How can a binder grip a largely helical surface where greasy side chains lie beside charged ones? Covering the nonpolar groups is generally favorable, but any polar group buried along with them gives up water and needs a new partner. Our target, a bacterial N-acetyltransferase domain-containing protein, poses this problem to a nanobody.

Target sequence: MEEAKDVLVLQASYTNPVHAEAICHVLNGYAEDPMGGGQSLSAEVLLHLPGELAKRPHAFSVLAFVNGEPAGLVNCFEGFSTFACRPLVNIHDVAVMKAFRGLGLSQKMLQKVEDIARQRGCCKITLEVLEGNAVAQASYSKFGFAAGMFDPAHGRMLFWTKPL

Starting nanobody: EVQLVESGGGLVQPGGSLTLSCAASGSTSSITQTAWYRQAPGKKRELVAGIYFLGTTFYMDSVKGRFTISRDNAKNSVYLQMNSLRAEDTAVYYCAAKTRFTEDNYYWGQGTLVTVSS

Folding the sequences together gives this model.
């Protein structure tokens, strides 16, 4: 007989030590996964990240626990849509620990992110996803995300970076 | 207010082992993480290893697999087991702690010297 699973999804408090540690645990577990880059985060990141997130008033995170174990994380930053004159939420990370995949955790966490975004008066939620990551794209499409559309005559929006 | 006292340093041959201890006193229930730093002569202090309140650990790359950080909550102590020591591990080792109230500031011990020499 399979044991029932107790799933808890909540908005993290960066000053709660249990939540702070869970953020580091899940994010590092994802970084070690091939889809997350295949390497552990640096010791400096793991030491400082919760404190750095706590300093950013527009940062928030959603955690998922399964039977009390850290299982999932979504890191978000509130931005602003100038054309709508309304806030938005950008999802920076969506991570589910390998042992807890297949339990619908990403959908549950995304729902919590949406609830928070609506409470804040946000007009939309945005994310960036690799074109080659069909699994993630399918999950996001199931939740109601779609590729951003500019005028087809002018093309797609590109994401460019400059290292500093 | 938290006070930290390191012990366990000494002289050891390459390939040897040492256990460092960091005993905490004062308002120890507020500690959210404890870390070991080291500083070799003429070098900047560097993070070696750390442990969070519930046991999540992390290590600098050069010590992974050789050093193990652990905690004994009953004794308010954190330990650094150092195995397979190398000359480059020679440094003064400092214990540092953060509390929920000292976000970017650390409480520091006075340090304990580790010398790895043949």
């Amino acid at each position: 007989m399979e044991e029932a699973k107790d799933v808890l999804v909540l908005q993290a408090s960066y000053t709660n030590p249990v939540h702070a540690e869970a953020i580091c645990h899940v994010l590092n577990g994802y970084a070690e996964d091939p889809m997350g880059g295949g390497q552990s985060l640096s010791a400096e990141v793991l030491l400082h990240l919760p404190g750095e997130l706590a300093k950013r008033p527009h940062a928030f995170s959603v955690l998922a626990f399964v039977n009390g174990e850290p299982a999932g994380l979504v890191n978000c930053f509130e931005g602003f849509s100038t054309f709508a004159c309304r806030p938005l939420v950008n999802i920076h990370d969506v991570a589910v620990m390998k042992a807890f995949r297949g339990l619908g955790l990403s959908q549950k966490m995304l729902q919590k992110v949406e609830d928070i975004a609506r409470q804040r008066g946000c007009c939309k939620i945005t994310l960036e996803v690799l074109e080659g990551n069909a699994v993630a794209q399918a999950s996001y499409s199931k939740f109601g995300f779609a590729a951003g559309m500019f005028d087809p005559a002018h093309g797609r929006m590109l994401f460019w970076t400059k290292p500093l | 207010e938290v006070q930290l006292v390191e012990s366990g340093g000494g002289l050891v041959q390459p390939g040897g082992s040492l256990t460092l201890s960091c005993a905490a006193s004062g308002s120890t229930s507020s500690i959210t993480q404890t870390a070991w730093y080291r500083q070799a002569p003429g070098k900047k202090r560097e993070l070696v290893a750390g442990i969070y309140f519930l046991g999540t650990t992390f290590y600098m790359d050069s010590v992974k697999g050789r050093f193990t950080i652990s905690r004994d909550n009953a004794k308010n102590s954190v330990y650094l087991q150092m195995n397979s020591l190398r000359a480059e591990d020679t440094a003064v080792y400092y214990c540092a702690a953060k509390t929920r109230f000292t976000e970017d500031n650390y409480y520091w011990g006075q340090g304990t010297l580790v010398t790895v020499s043949s």

All the structures and effects on binding described here come from computational prediction, not from experiments. Residues are numbered sequentially along each chain, without an antibody numbering scheme, and CDR1, CDR2 and CDR3 are the nanobody's binding loops. Each step makes one mutation in the baseline, the best design so far.

## Step 1: D104Y

What happens when D104Y puts an aromatic ring in place of an acid in CDR3?

Result: The design ranks lower. Binder Asp104 forms a salt bridge with target Lys55, which neutral tyrosine cannot do. That loss may matter, but the mutant complex is too uncertain to show where the ring goes.

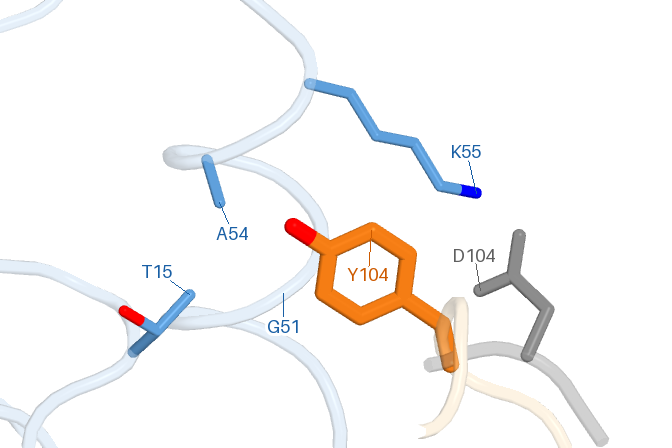
D104Y with target Thr15, Gly51, Ala54 and Lys55; close-ups show the old side chain in gray, the new one in orange and target residues in blue. Only one of the repeated predictions is pictured each time, with dashes for its possible hydrogen bonds; the text goes by what most predictions agree on, which may be fewer bonds.

## Step 2: L54H

How does L54H, from leucine to the more polar histidine, fare in CDR2?

Result: It is predicted to bind worse. Binder Leu54 rests against target Val18 and Glu21, and its backbone hydrogen-bonds to Glu21. The mutant has no reliable placement, so we can only infer that leucine suits this partly greasy spot better.

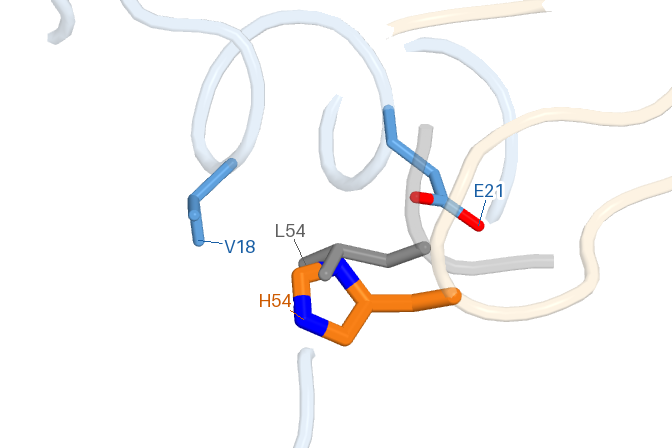
L54H beside target Val18 and Glu21.

## Step 3: T56S

T56S keeps a hydroxyl in CDR2 and removes a methyl group. What would you expect?

Result: The calculation disfavors it. Binder Thr56 lies against target Glu21 and hydrogen-bonds to it through both backbone and side chain. Serine's contacts are uncertain, but the methyl plausibly adds packing and orients the hydroxyl.

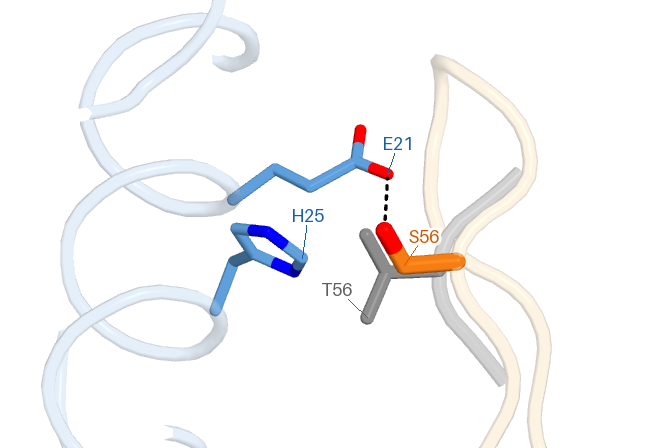
T56S with target Glu21 and His25.

## Step 4: E103L

What if E103L trades a CDR3 acid for a hydrocarbon side chain?

Result: The mutation is predicted to be harmful. Binder Glu103 only grazes target Thr15, and the leucine variant cannot be placed with confidence. The contacts do not explain the drop.

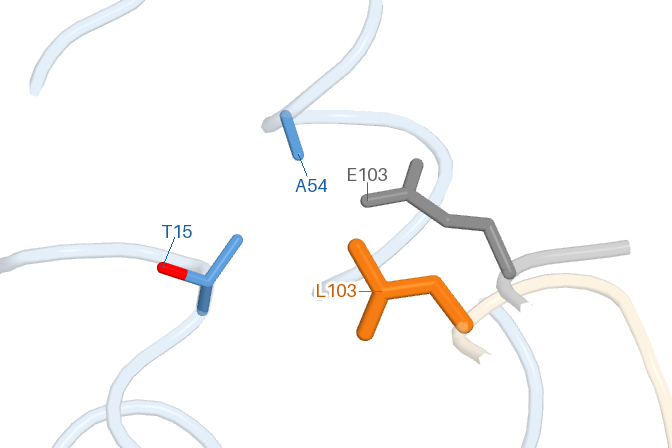
E103L with target Thr15 and Ala54.

## Step 5: F53Y

F53Y adds a hydroxyl to a CDR2 ring. Where does this design rank?

Result: It ranks about level, and the baseline keeps phenylalanine. Binder Phe53 sits against target Pro17, whereas tyrosine just brushes target Glu21. The ranking seems insensitive to this shift.

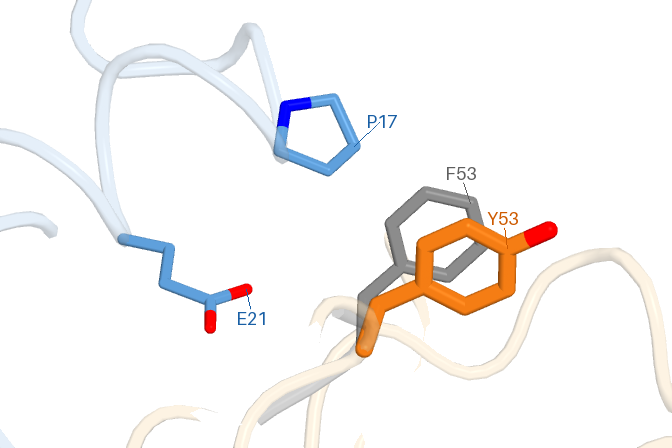
F53Y near target Pro17 and Glu21.

## Step 6: D104Q

Back in CDR3, what does a neutral amide do in D104Q?

Result: The variant is predicted to bind more weakly. Glutamine is polar but cannot form the salt bridge to target Lys55, and no dependable complex emerges. As with tyrosine, the lost charge may be costly in this baseline.

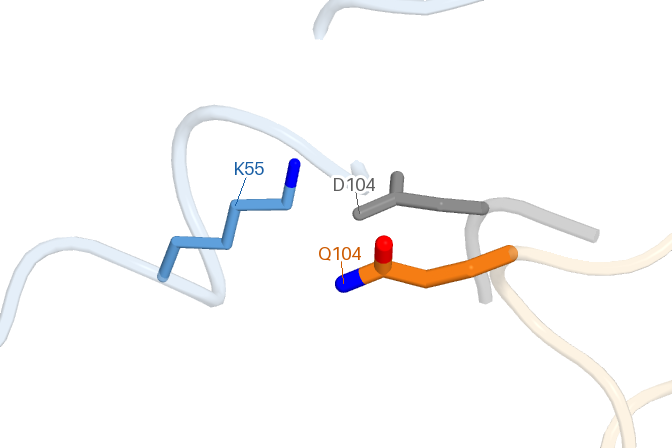
D104Q and target Lys55.

## Step 7: E103K

What follows when E103K reverses a charge in CDR3?

Result: The design ranks lower. Glutamate's faint contact with target Thr15 offers little explanation, and the lysine's position is unresolved. Since leucine also lowers the rank, a negative charge may be useful here.

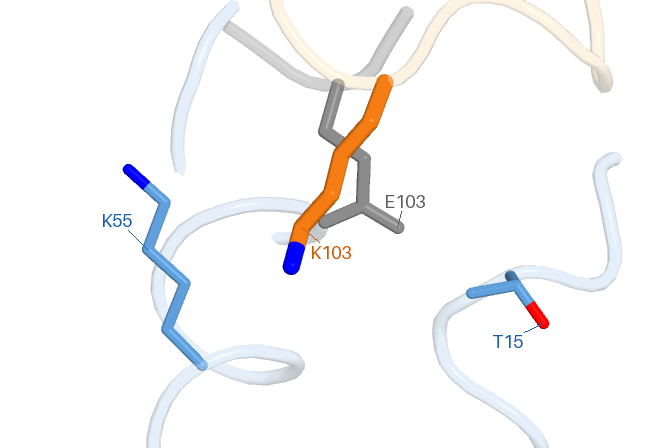
E103K with target Thr15 and Lys55.

## Step 8: T56K

How does CDR2 respond to the long, positive side chain of T56K?

Result: The variant is predicted to bind far worse. Lysine could in principle pair with target Glu21, but the calculation finds no convincing arrangement. Taken with serine, this suggests that the position needs threonine's compact, branched shape together with its hydroxyl.

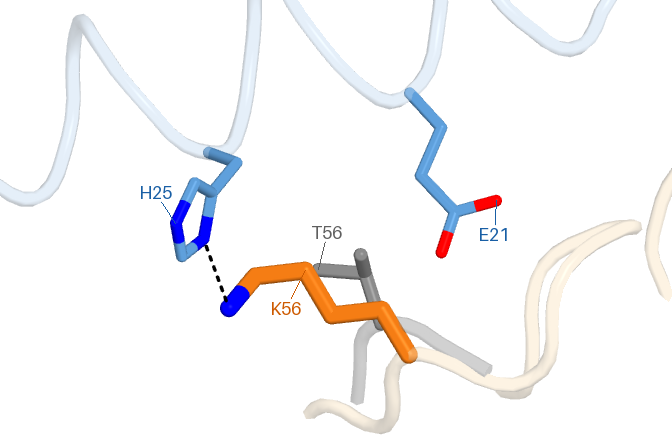
T56K beside target Glu21 and His25.

## Step 9: E103D

E103D shortens a CDR3 acid by one carbon. What is your guess?

Result: The design ranks far higher and becomes the baseline. The glancing contact with target Thr15 disappears, and binder Asp103 has no consistent partner on the target, so contacts do not explain the gain. Unlike leucine and lysine, aspartate keeps the negative charge, and its shorter reach may suit the loop's conformation.

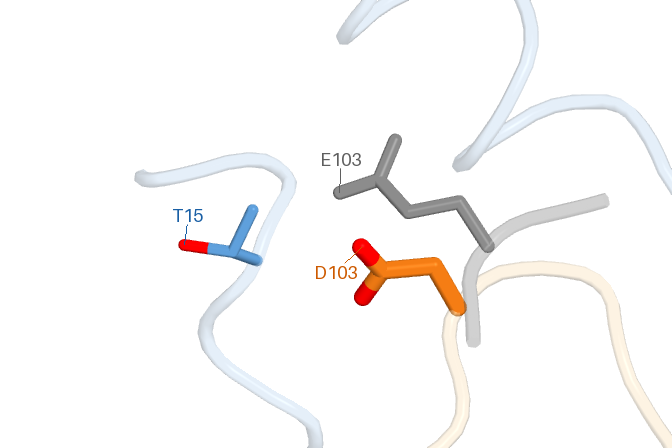
E103D and target Thr15.

## Step 10: F101V

What comes of F101V, which exchanges a CDR3 ring for a small branched side chain?

Result: The variant is predicted to bind more tightly, and the mutation is carried forward. Binder Phe101 makes no lasting contact with the target, whereas valine nestles against target Thr15, Ala20 and Pro50. The smaller group probably fits where the ring cannot.

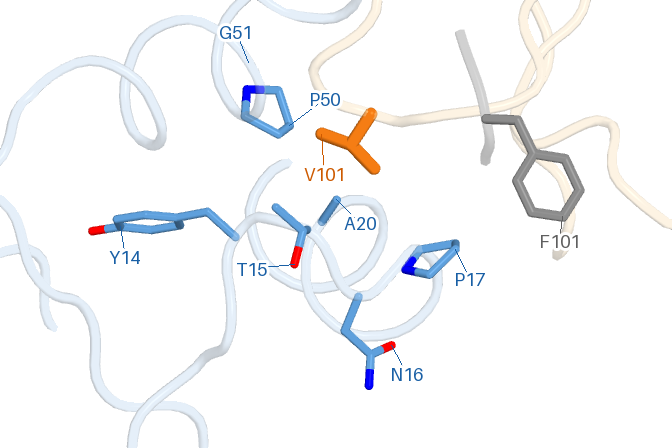
F101V, with the old binder laid onto the new pose, among target Tyr14, Thr15, Asn16, Pro17, Ala20, Pro50 and Gly51.

## Step 11: T32I

In CDR1, T32I keeps the branching but swaps a hydroxyl for an ethyl group. Which way does it go?

Result: It is predicted to be helpful and joins the baseline. Both side chains lean on target Pro17. The partner is unchanged, but isoleucine may cover the nonpolar proline ring better.

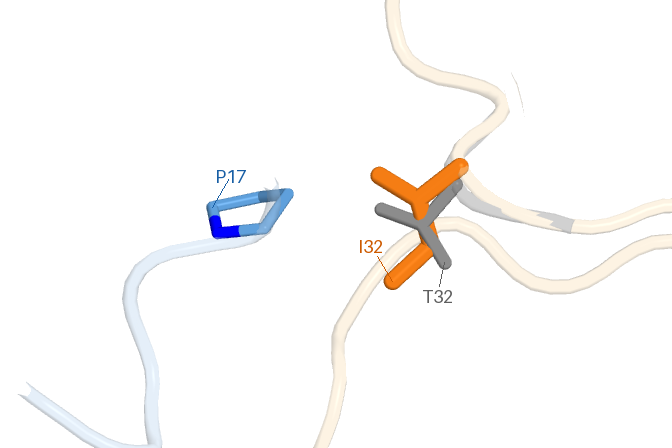
T32I next to target Pro17.

## Step 12: Y52I

What does isoleucine do in place of a CDR2 tyrosine, in Y52I?

Result: The calculation strongly disfavors it. Binder Tyr52 lies against target Glu21 and Cys24 and hydrogen-bonds to the backbone of target Leu46. Isoleucine keeps only the Glu21 contact, presumably for lack of reach and a hydroxyl. Elsewhere, binder Gln33 loses its hydrogen bond to the backbone of target Leu47, and binder Thr56 loses touch with target His25.

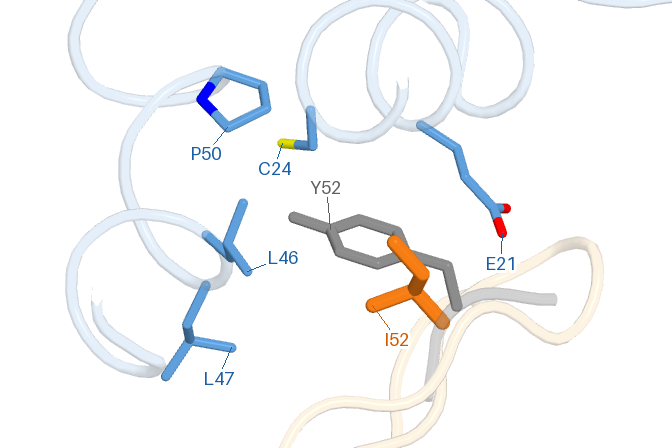
Y52I among target Glu21, Cys24, Leu46, Leu47 and Pro50.

## Step 13: F58V

F58V turns a CDR2 phenylalanine into valine. How does it compare?

Result: It ranks far lower. Both residues touch target Ala43, Leu46 and Leu47, and binder Tyr52 even gains a contact with target Leu47. The partners alone do not explain the fall, though valine probably covers less of this hydrophobic patch than the ring does.

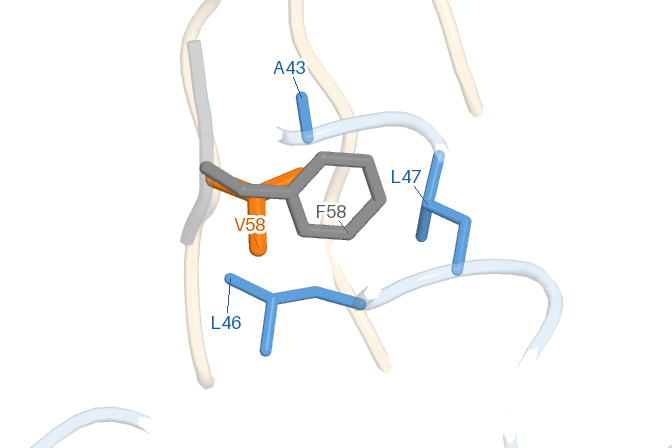
F58V with target Ala43, Leu46 and Leu47.

## Step 14: D104T

What happens when D104T puts a small, neutral, polar residue into the current CDR3?

Result: It is predicted to be harmless, ranking about the same, and the baseline keeps aspartate. The salt bridge to target Lys55 is gone, and threonine finds no stable partner on the target. The bridge therefore looks dispensable here. Threonine may suit the loop better than tyrosine or glutamine, or the intervening mutations may make the charge matter less.

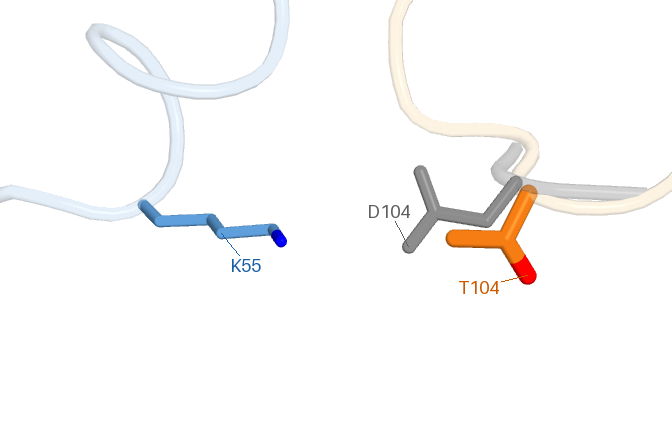
D104T with target Lys55.

## Step 15: Y52R

And what of Y52R, which brings a long, charged hydrogen-bond donor into CDR2?

Result: The variant is predicted to bind far more weakly. Arginine keeps tyrosine's contact with target Glu21, trades Cys24 for Pro50, and hydrogen-bonds to the target backbone at Leu47 as well as Leu46. Yet, as with isoleucine, binder Gln33 loses its bond to target Leu47 and binder Thr56 its contact with target His25. Tyrosine's ring seems to support the surrounding interface in a way neither replacement does.

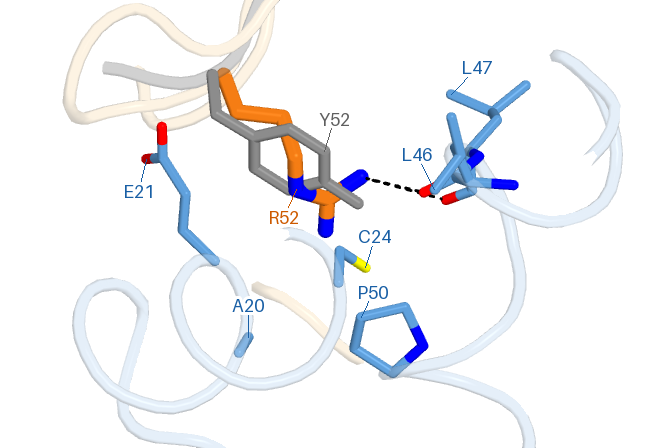
Y52R among target Ala20, Glu21, Cys24, Leu46, Leu47 and Pro50.

## Step 16: Q33D

How does Q33D, from an amide to a shorter acid, play out in CDR1?

Result: It is predicted to be very harmful. Binder Gln33 touches target Leu47 and hydrogen-bonds to its backbone, while aspartate makes no persistent contact. It is probably too short, and its carboxylate cannot donate a hydrogen bond. Binder Val101 gains a contact with target Pro17, but binder Thr56 parts from target His25.

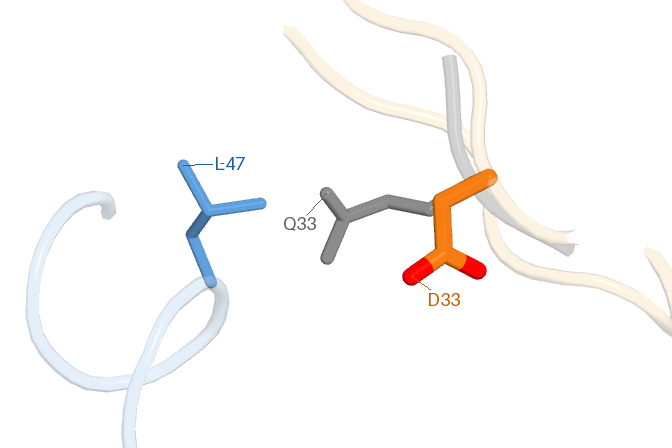
Q33D and target Leu47.

## What does this target want?

The best design carries E103D, F101V and T32I. It ranks far higher than the start, and its interface is predicted with confidence.

Final nanobody: EVQLVESGGGLVQPGGSLTLSCAASGSTSSIIQTAWYRQAPGKKRELVAGIYFLGTTFYMDSVKGRFTISRDNAKNSVYLQMNSLRAEDTAVYYCAAKTRVTDDNYYWGQGTLVTVSS

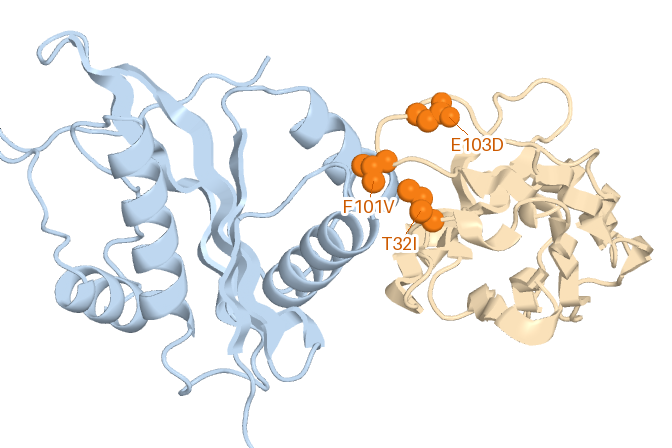
The final complex, with the target in pale blue, the binder in pale orange and the side chains that differ from the start as orange spheres.

The predictions favor nonpolar side chains sized to each patch. Binder Phe58 lays a broad ring over target Ala43, Leu46 and Leu47, with the nanobody's own framework Leu47 covering part of the same area. Small Val101 suits target Thr15, Ala20 and Pro50, while binder Ile32, Phe53 and Leu54 together cover target Pro17 and Val18.

They also favor well-placed hydrogen bonds. The binder backbone from Phe53 to Thr56, along with the Thr56 hydroxyl, engages target Glu21, and binder Tyr52 and Gln33 reach the target backbone at Leu46 and Leu47 respectively. In CDR3, a short acid is preferred at position 103 despite having no steady partner. Binder Asp104 pairs with target Lys55, although threonine is tolerated there in the final design.

Above all, the predictions advise against replacing binder Tyr52 with isoleucine or arginine, shrinking Phe58 to valine, turning Gln33 into aspartate, or putting lysine at position 56. On this surface, fit appears to count for more than simply supplying an opposite charge or an extra hydrogen bond.